# Side-chain changes in a minibinder for an actinomycete VOC domain protein

The site on this VOC domain-containing protein from Actinomycetes posed a mixed chemical problem. It combined hydrophobic side chains on strands and helices with scattered carboxylates and loop backbone, so a partner had to cover greasy surface without stranding polar groups. The binder was a 71-residue miniprotein with a long N-terminal loop and two helices.

Target sequence: MCSVHVTDPASAHEFYTGKLGFETLVAMPEGMLFVVHAPGQDVGLLLEPSDPEIAEPYRAAVYERGLPAIVFGSDDLDADIARLREAGVSVVGDVMTDPSGRSVLIDDEHGNYVQLHESVS

Starting binder sequence: SLKAHGPKTFQPAPGFTVPQNLAYAQRLLRSFRRGLREEEAKGDGDQDMIRALKRFIREIEASIRVLRALQ

Predicted starting complex, target first:
Amino acid sequence: MCSVHVTDPASAHEFYTGKLGFETLVAMPEGMLFVVHAPGQDVGLLLEPSDPEIAEPYRAAVYERGLPAIVFGSDDLDADIARLREAGVSVVGDVMTDPSGRSVLIDDEHGNYVQLHESVS
Amino acid sequence: SLKAHGPKTFQPAPGFTVPQNLAYAQRLLRSFRRGLREEEAKGDGDQDMIRALKRFIREIEASIRVLRALQ
């Protein structure tokens, strides 16, 4: 299980499932407990409240610097970008290419940049 | 489609110290255990979610063992 710190876990849950295409494994709103996964994947993604003592200063520093909080894999980056734009997701800047593949940033609307990365292989 | 990356075990947050990650993992374990108790107490609870909660509790427990060994 990996995690991302979000400003509002319940609204982030709607964004990650409704716009990014993740599926729900755990949804317990009273405890602010939300875990999602990609269809057919065994890795859980925990949508965590941004704790003011530790998590929020770290999240804010990363976001302020324009750095991604997390990287997601894409099998077809152009198709995923087109789908996400149609869903109203903010695609930030241009597609970047390097020896590892192609990548682009999106804004998750919950305090994070997210990198989408299509590997060369 | 988009894919999350990572092991089946709970990953500590990057940029946190080992003691910070341990305290955080212990708090998460309490939250997941409470969630499991609440769902099991329903009598008609979501069995897929109960299975997921039990799995993630095992992952968090494994990460706590690793974090304690690094202190």
């Amino acid at each position: 299980m990996c995690s991302v710190h979000v400003t509002d876990p319940a609204s982030a849950h709607e964004f990650y499932t409704g716009k990014l295409g993740f599926e729900t494994l755990v949804a317990m709103p009273e405890g602010m407990l939300f875990v999602v996964h990609a269809p057919g994947q065994d890795v859980g993604l925990l949508l965590e409240p941004s704790d003011p003592e530790i998590a929020e200063p770290y999240r804010a520093a990363v976001y302020e610097r324009g750095l991604p909080a997390i990287v997601f894999g894409s099998d077809d980056l152009d198709a995923d970008i087109a789908r996400l734009r149609e869903a109203g997701v903010s695609v930030v800047g241009d597609v970047m290419t390097d020896p590892s593949g192609r990548s682009v940033l999106i804004d998750d609307e919950h305090g994070n940049y997210v990198q989408l990365h299509e590997s060369v292989s | 489609s988009l894919k999350a990356h990572g092991p089946k075990t709970f990953q500590p947050a990057p940029g946190f110290t080992v003691p910070q990650n341990l305290a955080y993992a212990q708090r998460l374990l309490r939250s997941f255990r409470r969630g499991l108790r609440e769902e099991e107490a329903k009598g008609d609870g979501d069995q897929d979610m109960i299975r997921a909660l039990k799995r993630f509790i095992r992952e968090i427990e494994a990460s706590i063992r690793v974090l304690r060994a690094l202190q």

All structures and outcomes here were computed, and none was measured in an assay. Each variant was ranked against the parent sequence, meaning the best design up to that point.

## F32I

With F32I, the binder was predicted to hold the target more loosely. In the first helix, binder F32 had rested against target M1, L33, V35 and L46, whereas isoleucine kept only L33. The shorter, branched side chain probably could not span this hydrophobic patch, and phenylalanine stayed.

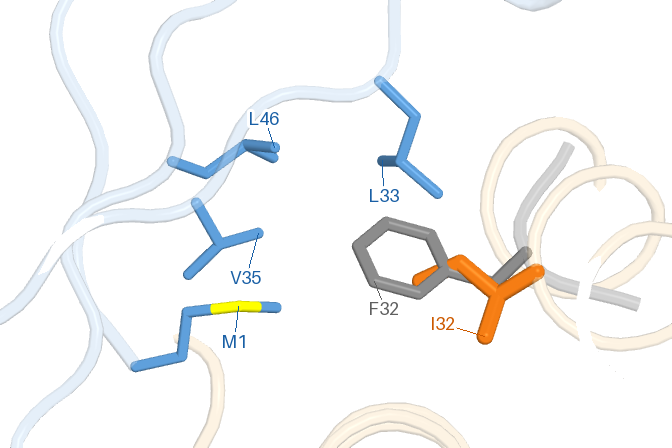
F32I is shown with the old side chain in gray, the new one in orange, and target M1, L33, V35 and L46 in blue. Each close-up shows one of several predicted models, with close polar atoms joined by dashes; some don't hold up in repeat predictions, and the text doesn't count them.

## L28V

Predicted affinity after L28V was about unchanged. This first-helix leucine had packed against target L46, while valine only grazed L46 and E48, and binder Y24 lost its hydrogen bond to target E48. Neither interaction seemed critical here, and the parent sequence was kept.

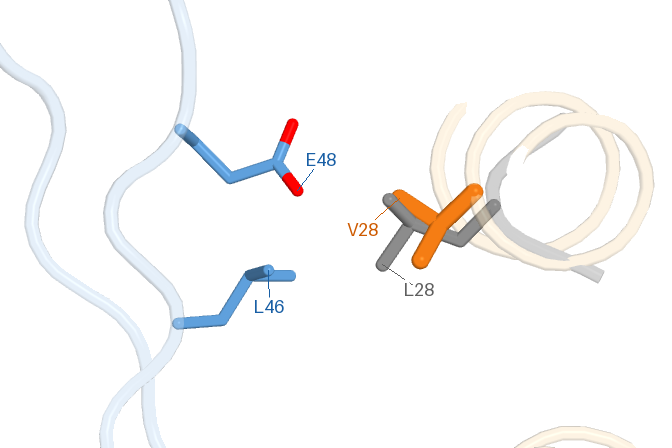
L28V is shown beside target L46 and E48.

## T9H, F10L, Q11N and A13I

Together, these loop changes appeared beneficial to modelled binding. Binder I13 settled against target H5, which alanine had hardly reached. Positions 9 and 11 kept their backbone hydrogen bonds to target M1, and N11 added contact with target C2, though L10 largely let go of M1.

In the binder's first helix, Y24 switched its hydrogen bond from target E48 to S3, and R27 formed a salt bridge with E48. No single change could be credited, and all four entered the new parent sequence.

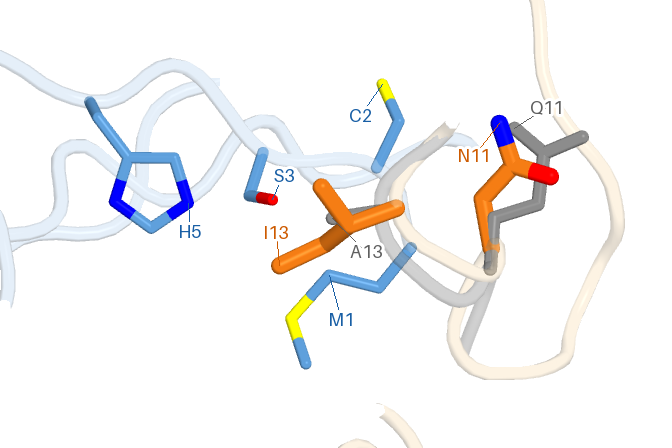
Q11N and A13I are shown with target M1, C2, S3 and H5.

## F32Y

The F32Y variant was predicted to bind far more loosely and was dropped. Tyrosine still lay against target L33, V35 and L46 but lost M1. Binder K8 also lost its salt bridge to target D42, and binder Y24 its contacts with target S3 and E48. A hydroxyl is costly to bury without a partner, and accommodating it may have displaced the helix.

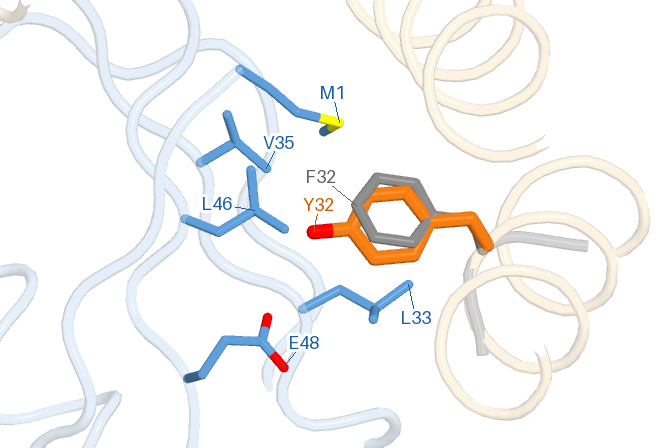
F32Y is shown among target M1, L33, V35, L46 and E48.

## G15K, F16E, E38A and M49Y

Computed affinity fell steeply with this set, which was not kept. In the parent sequence, loop residue F16 had covered target I54, A55 and Y58, and second-helix M49 had met target V26 and M28. Binder G15 and E38 had only brushed target Y58 and M28, respectively.

The variant could not be placed reliably on the target, so its contacts were unknown. Putting a carboxylate on a hydrophobic patch at position 16 was one plausible cause among the four changes.

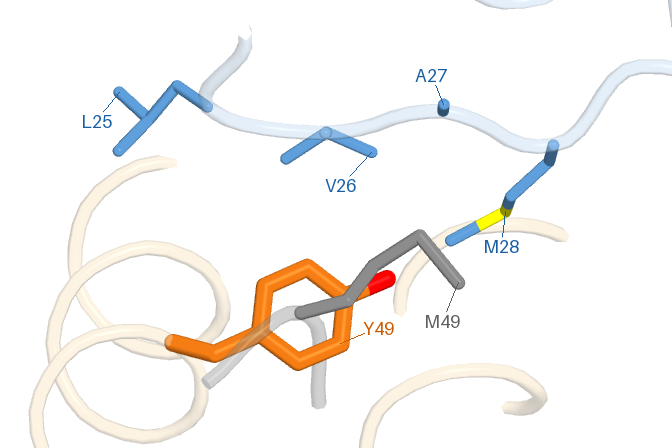
M49Y is shown with target L25, V26, A27 and M28.

## E59L

E59L appeared severely detrimental to predicted binding. From the second helix, the glutamate had hydrogen-bonded to the backbone of target M1. Leucine cannot make that bond and found no lasting contact, while binder L2, H5 and I13 each lost some packing. The glutamate, which probably helped hold the binder in register, was retained.

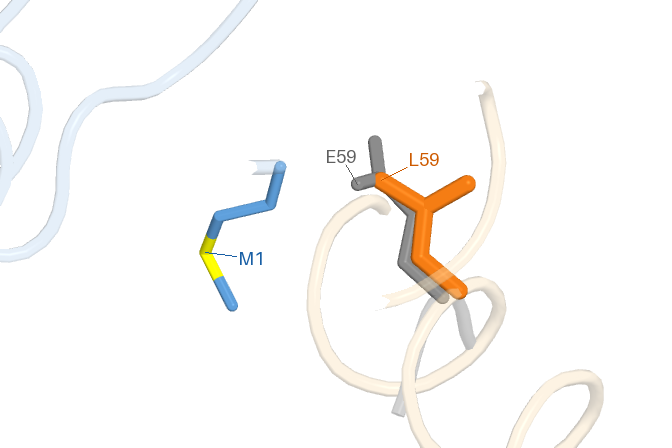
E59L is shown next to target M1.

## K3T, Y24F, R27H and F56G

This combination was expected to bind more loosely and was set aside. Binder T3 kept the backbone hydrogen bond to target G73 but lost the salt bridge to D75, which binder S1 engaged instead. Binder F24 could not hydrogen-bond to target S3, and H27 gave up the salt bridge to target E48. Glycine at 56 vacated nearly all the surface that phenylalanine had covered on target M1, L25, V26, V35 and G44. Any of these losses could have contributed.

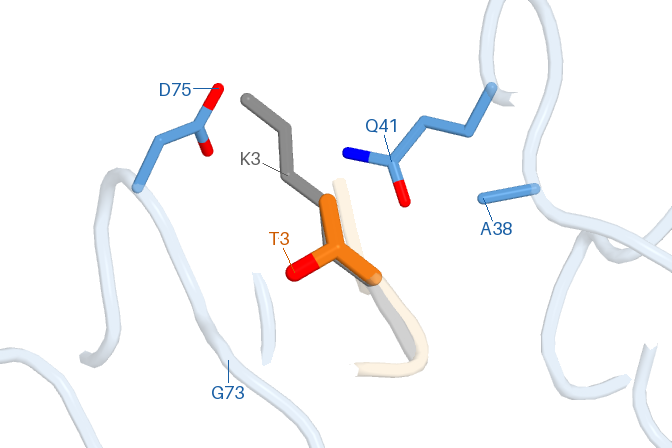
K3T is shown with target A38, Q41, G73 and D75.

## S1N, H5V, P7V and N11Y

Modelled affinity came out lower after these loop changes. Binder N1 preserved the backbone bond to target D80, but V5 lost the hydrogen bond to the backbone of target G73. Binder positions 7, 9 and 11 all lost their backbone pairing with target M1. New packing by V7 and L10 around target C2 apparently did not compensate, and the parent sequence stood.

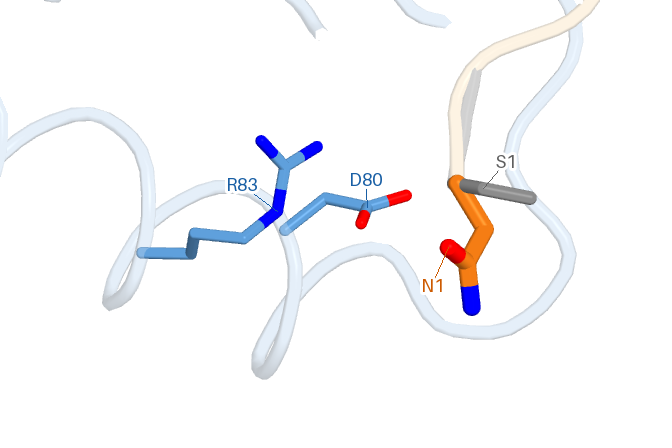
S1N is shown near target D80 and R83.

## A4Y, I13Q, F16M and M49Q

Taken together, these changes appeared inconsequential for predicted binding and were not adopted. Binder Y4 kept alanine's contacts and also reached target C2, V43, L45 and I70. Binder Q49 traded packing on target M28 for a hydrogen bond to the backbone of A27. Meanwhile, Q13 only skimmed target H5, and M16 held target I54 but lost A55 and Y58. Gains and losses may have cancelled.

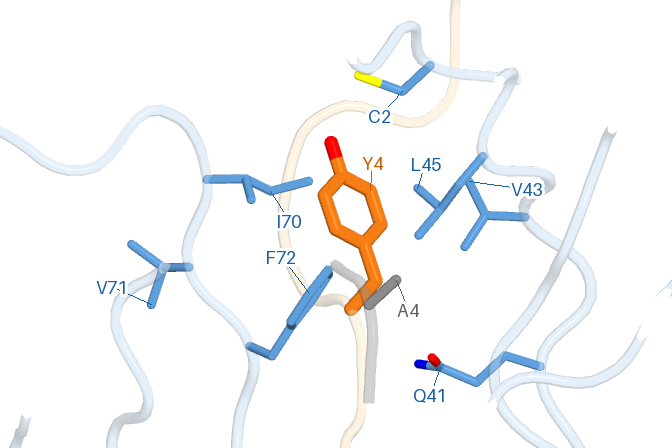
A4Y is shown among target C2, Q41, V43, L45, I70, V71 and F72.

## H9T

The H9T variant was predicted to bind much like the parent sequence. Both residues bonded to target M1 backbone to backbone, an interaction that presumably cared little which of the two side chains was attached. Histidine remained.

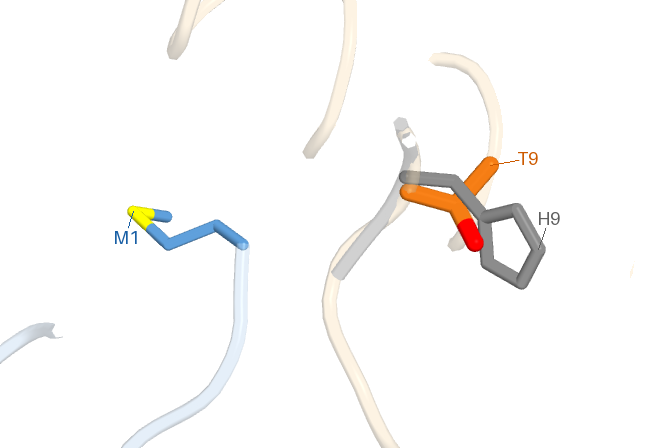
H9T is shown alongside target M1.

## N11Q

Computed affinity was higher with N11Q, which restored the starting residue and was carried forward. Glutamine made the same backbone bond to target M1 and the same contact with C2 as asparagine. Elsewhere, binder I13 gained packing against target Y58, and binder H5 lost packing against target G73. The loop may have settled differently, but the local contacts did not explain the gain.

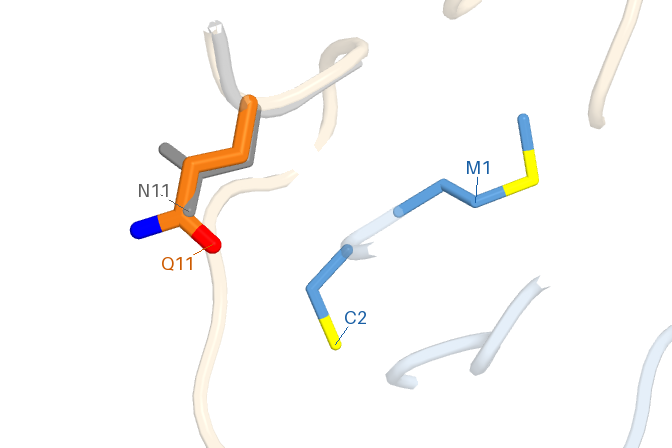
N11Q is shown with target M1 and C2.

## F16M

On its own, F16M appeared detrimental to modelled binding, so phenylalanine stayed. Methionine again held target I54 while losing A55 and Y58. Binder I13 also left target Y58, and binder R27 lost its salt bridge to target E48. A flat ring probably covered this helical surface better than a flexible chain, a cost that the accompanying changes may have masked in the earlier combination.

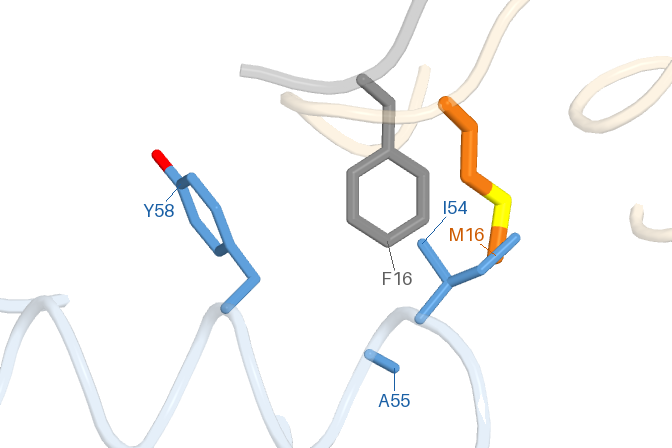
F16M is shown against target I54, A55 and Y58.

## L2M, I13Y, Y24N and E59Y

This variant was predicted to bind much more loosely and was discarded. In the parent sequence, L2 had nestled among target L20, F22, F72, D80 and L116, I13 had met target H5 and Y58, and Y24 had engaged target S3 and E48. No trustworthy bound arrangement emerged for the variant. Losing the bond from binder E59 to target M1 was a reasonable suspect, given E59L, but the effects could not be separated.

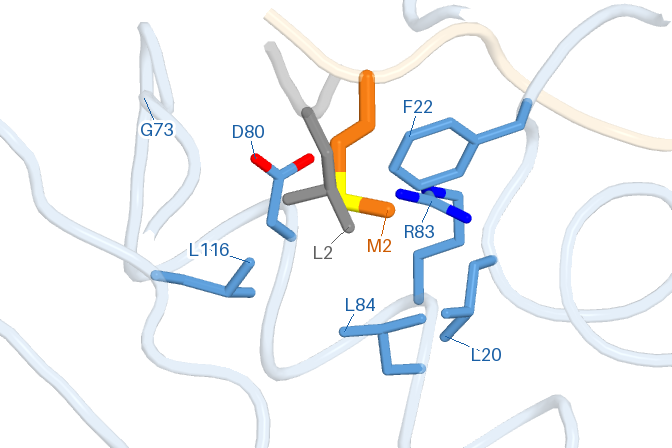
L2M is shown with target L20, F22, G73, D80, R83, L84 and L116.

## K3L

Predicted affinity dropped sharply after K3L, and lysine was kept. Leucine preserved the backbone bond and packing with target G73, but lost the salt bridge to D75 and the contact with Q41. Binder L2 also slipped off target F72, and binder A4 and H5 lost their hydrogen bonds.

Threonine had lost the same salt bridge in a variant that suffered less, so charge was probably only part of the story. The disturbance of neighboring loop residues may have added to it.

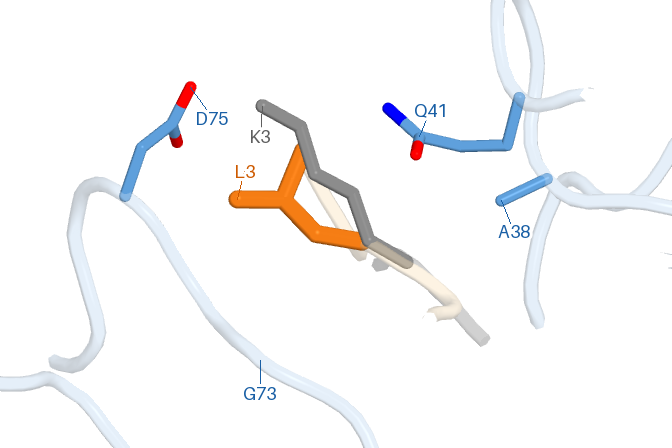
K3L is shown beside target A38, Q41, G73 and D75.

## F16N

F16N appeared harmful to computed binding and was not retained. Asparagine made only glancing contact with target I54 and none with A55 or Y58, and binder I13 and Q20 also came away from that helix. As with methionine, the likely cost was the loss of a broad hydrophobic face.

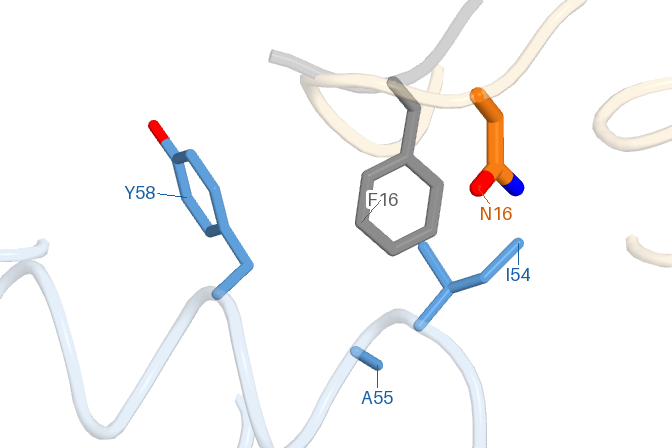
F16N is shown with target I54, A55 and Y58.

## F56L

With F56L, the binder was expected to bind about as tightly as the parent sequence, which was kept. Leucine on the second helix held target M1 and V35 while giving up L25, V26 and G44. The latter contacts therefore seemed dispensable as long as a hydrophobic side chain occupied the position.

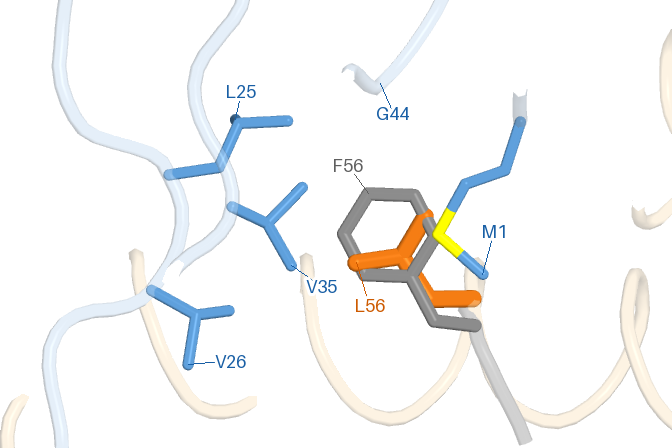
F56L is shown among target M1, L25, V26, V35 and G44.

## G15P

Modelled affinity was far lower following G15P, so glycine stayed. Proline actually packed against target Y58, which glycine had only brushed. Farther away, however, binder L2 lost target F22 and F72, and binder P7 lost its backbone bond to target M1. Proline restricts backbone angles that glycine leaves free, and it may have forced the loop onto a less favorable path.

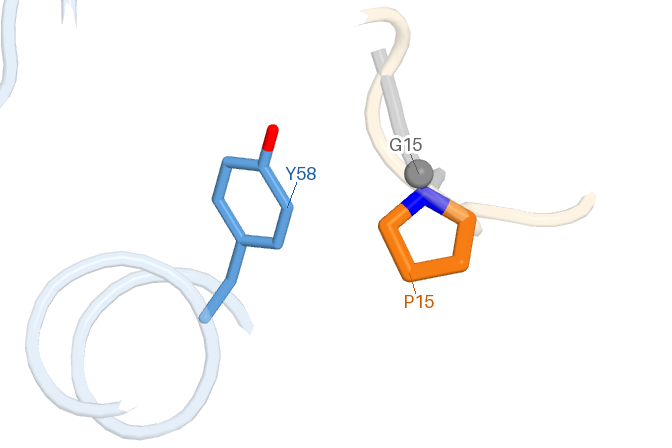
G15P is shown next to target Y58.

## Y24R

Y24R appeared beneficial to predicted binding and was adopted. From the first helix, arginine preserved tyrosine's hydrogen bond to target S3 and its packing against E48, and added a salt bridge to E48. Binder L28 also gained contact with that glutamate. A long, positively charged side chain probably suited the spot because it could satisfy the serine and the carboxylate at once.

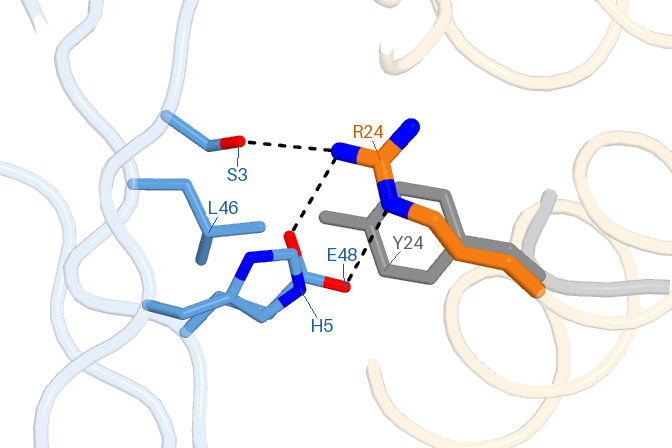
Y24R is shown with target S3, H5, L46 and E48.

## T9H, F10L, A13I and Y24R in the final design

The best design overall carried these four changes, with position 11 back at glutamine. Its predicted binding ranked far above that of the starting sequence, and its interface was modelled with confidence.

Final binder sequence: SLKAHGPKHLQPIPGFTVPQNLARAQRLLRSFRRGLREEEAKGDGDQDMIRALKRFIREIEASIRVLRALQ

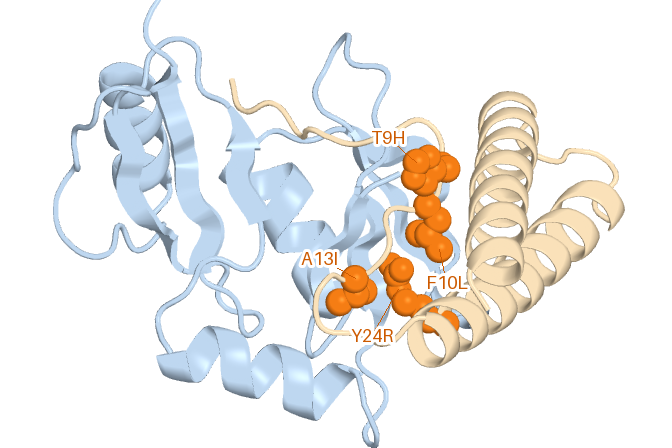
The whole final complex is shown with the target in pale blue, the binder in pale orange, and the side chains that differ from the start as orange spheres.

The predictions favored a binder whose loop paired with the target backbone at M1 and G73, with L2 seated among hydrophobic side chains and K3 reaching target D75. Farther along, they favored glycine over proline at 15 and phenylalanine at 16 to cover target I54, A55 and Y58. Glutamine was preferred to asparagine at 11. Binder I13 lay against target H5 and Y58, although its contribution, like that of L2, was never isolated.

On the helices, they favored phenylalanine at 32 over the target's hydrophobic strands, glutamate at 59 for the backbone of target M1, and arginine at 24 beside target E48. Threonine at 9, valine at 28 and leucine at 56 were tolerated. The changes to avoid were those that shrank or hydroxylated binder F32, took the ring from F16, stiffened the loop at G15, or put a hydrophobic side chain in place of K3 or E59.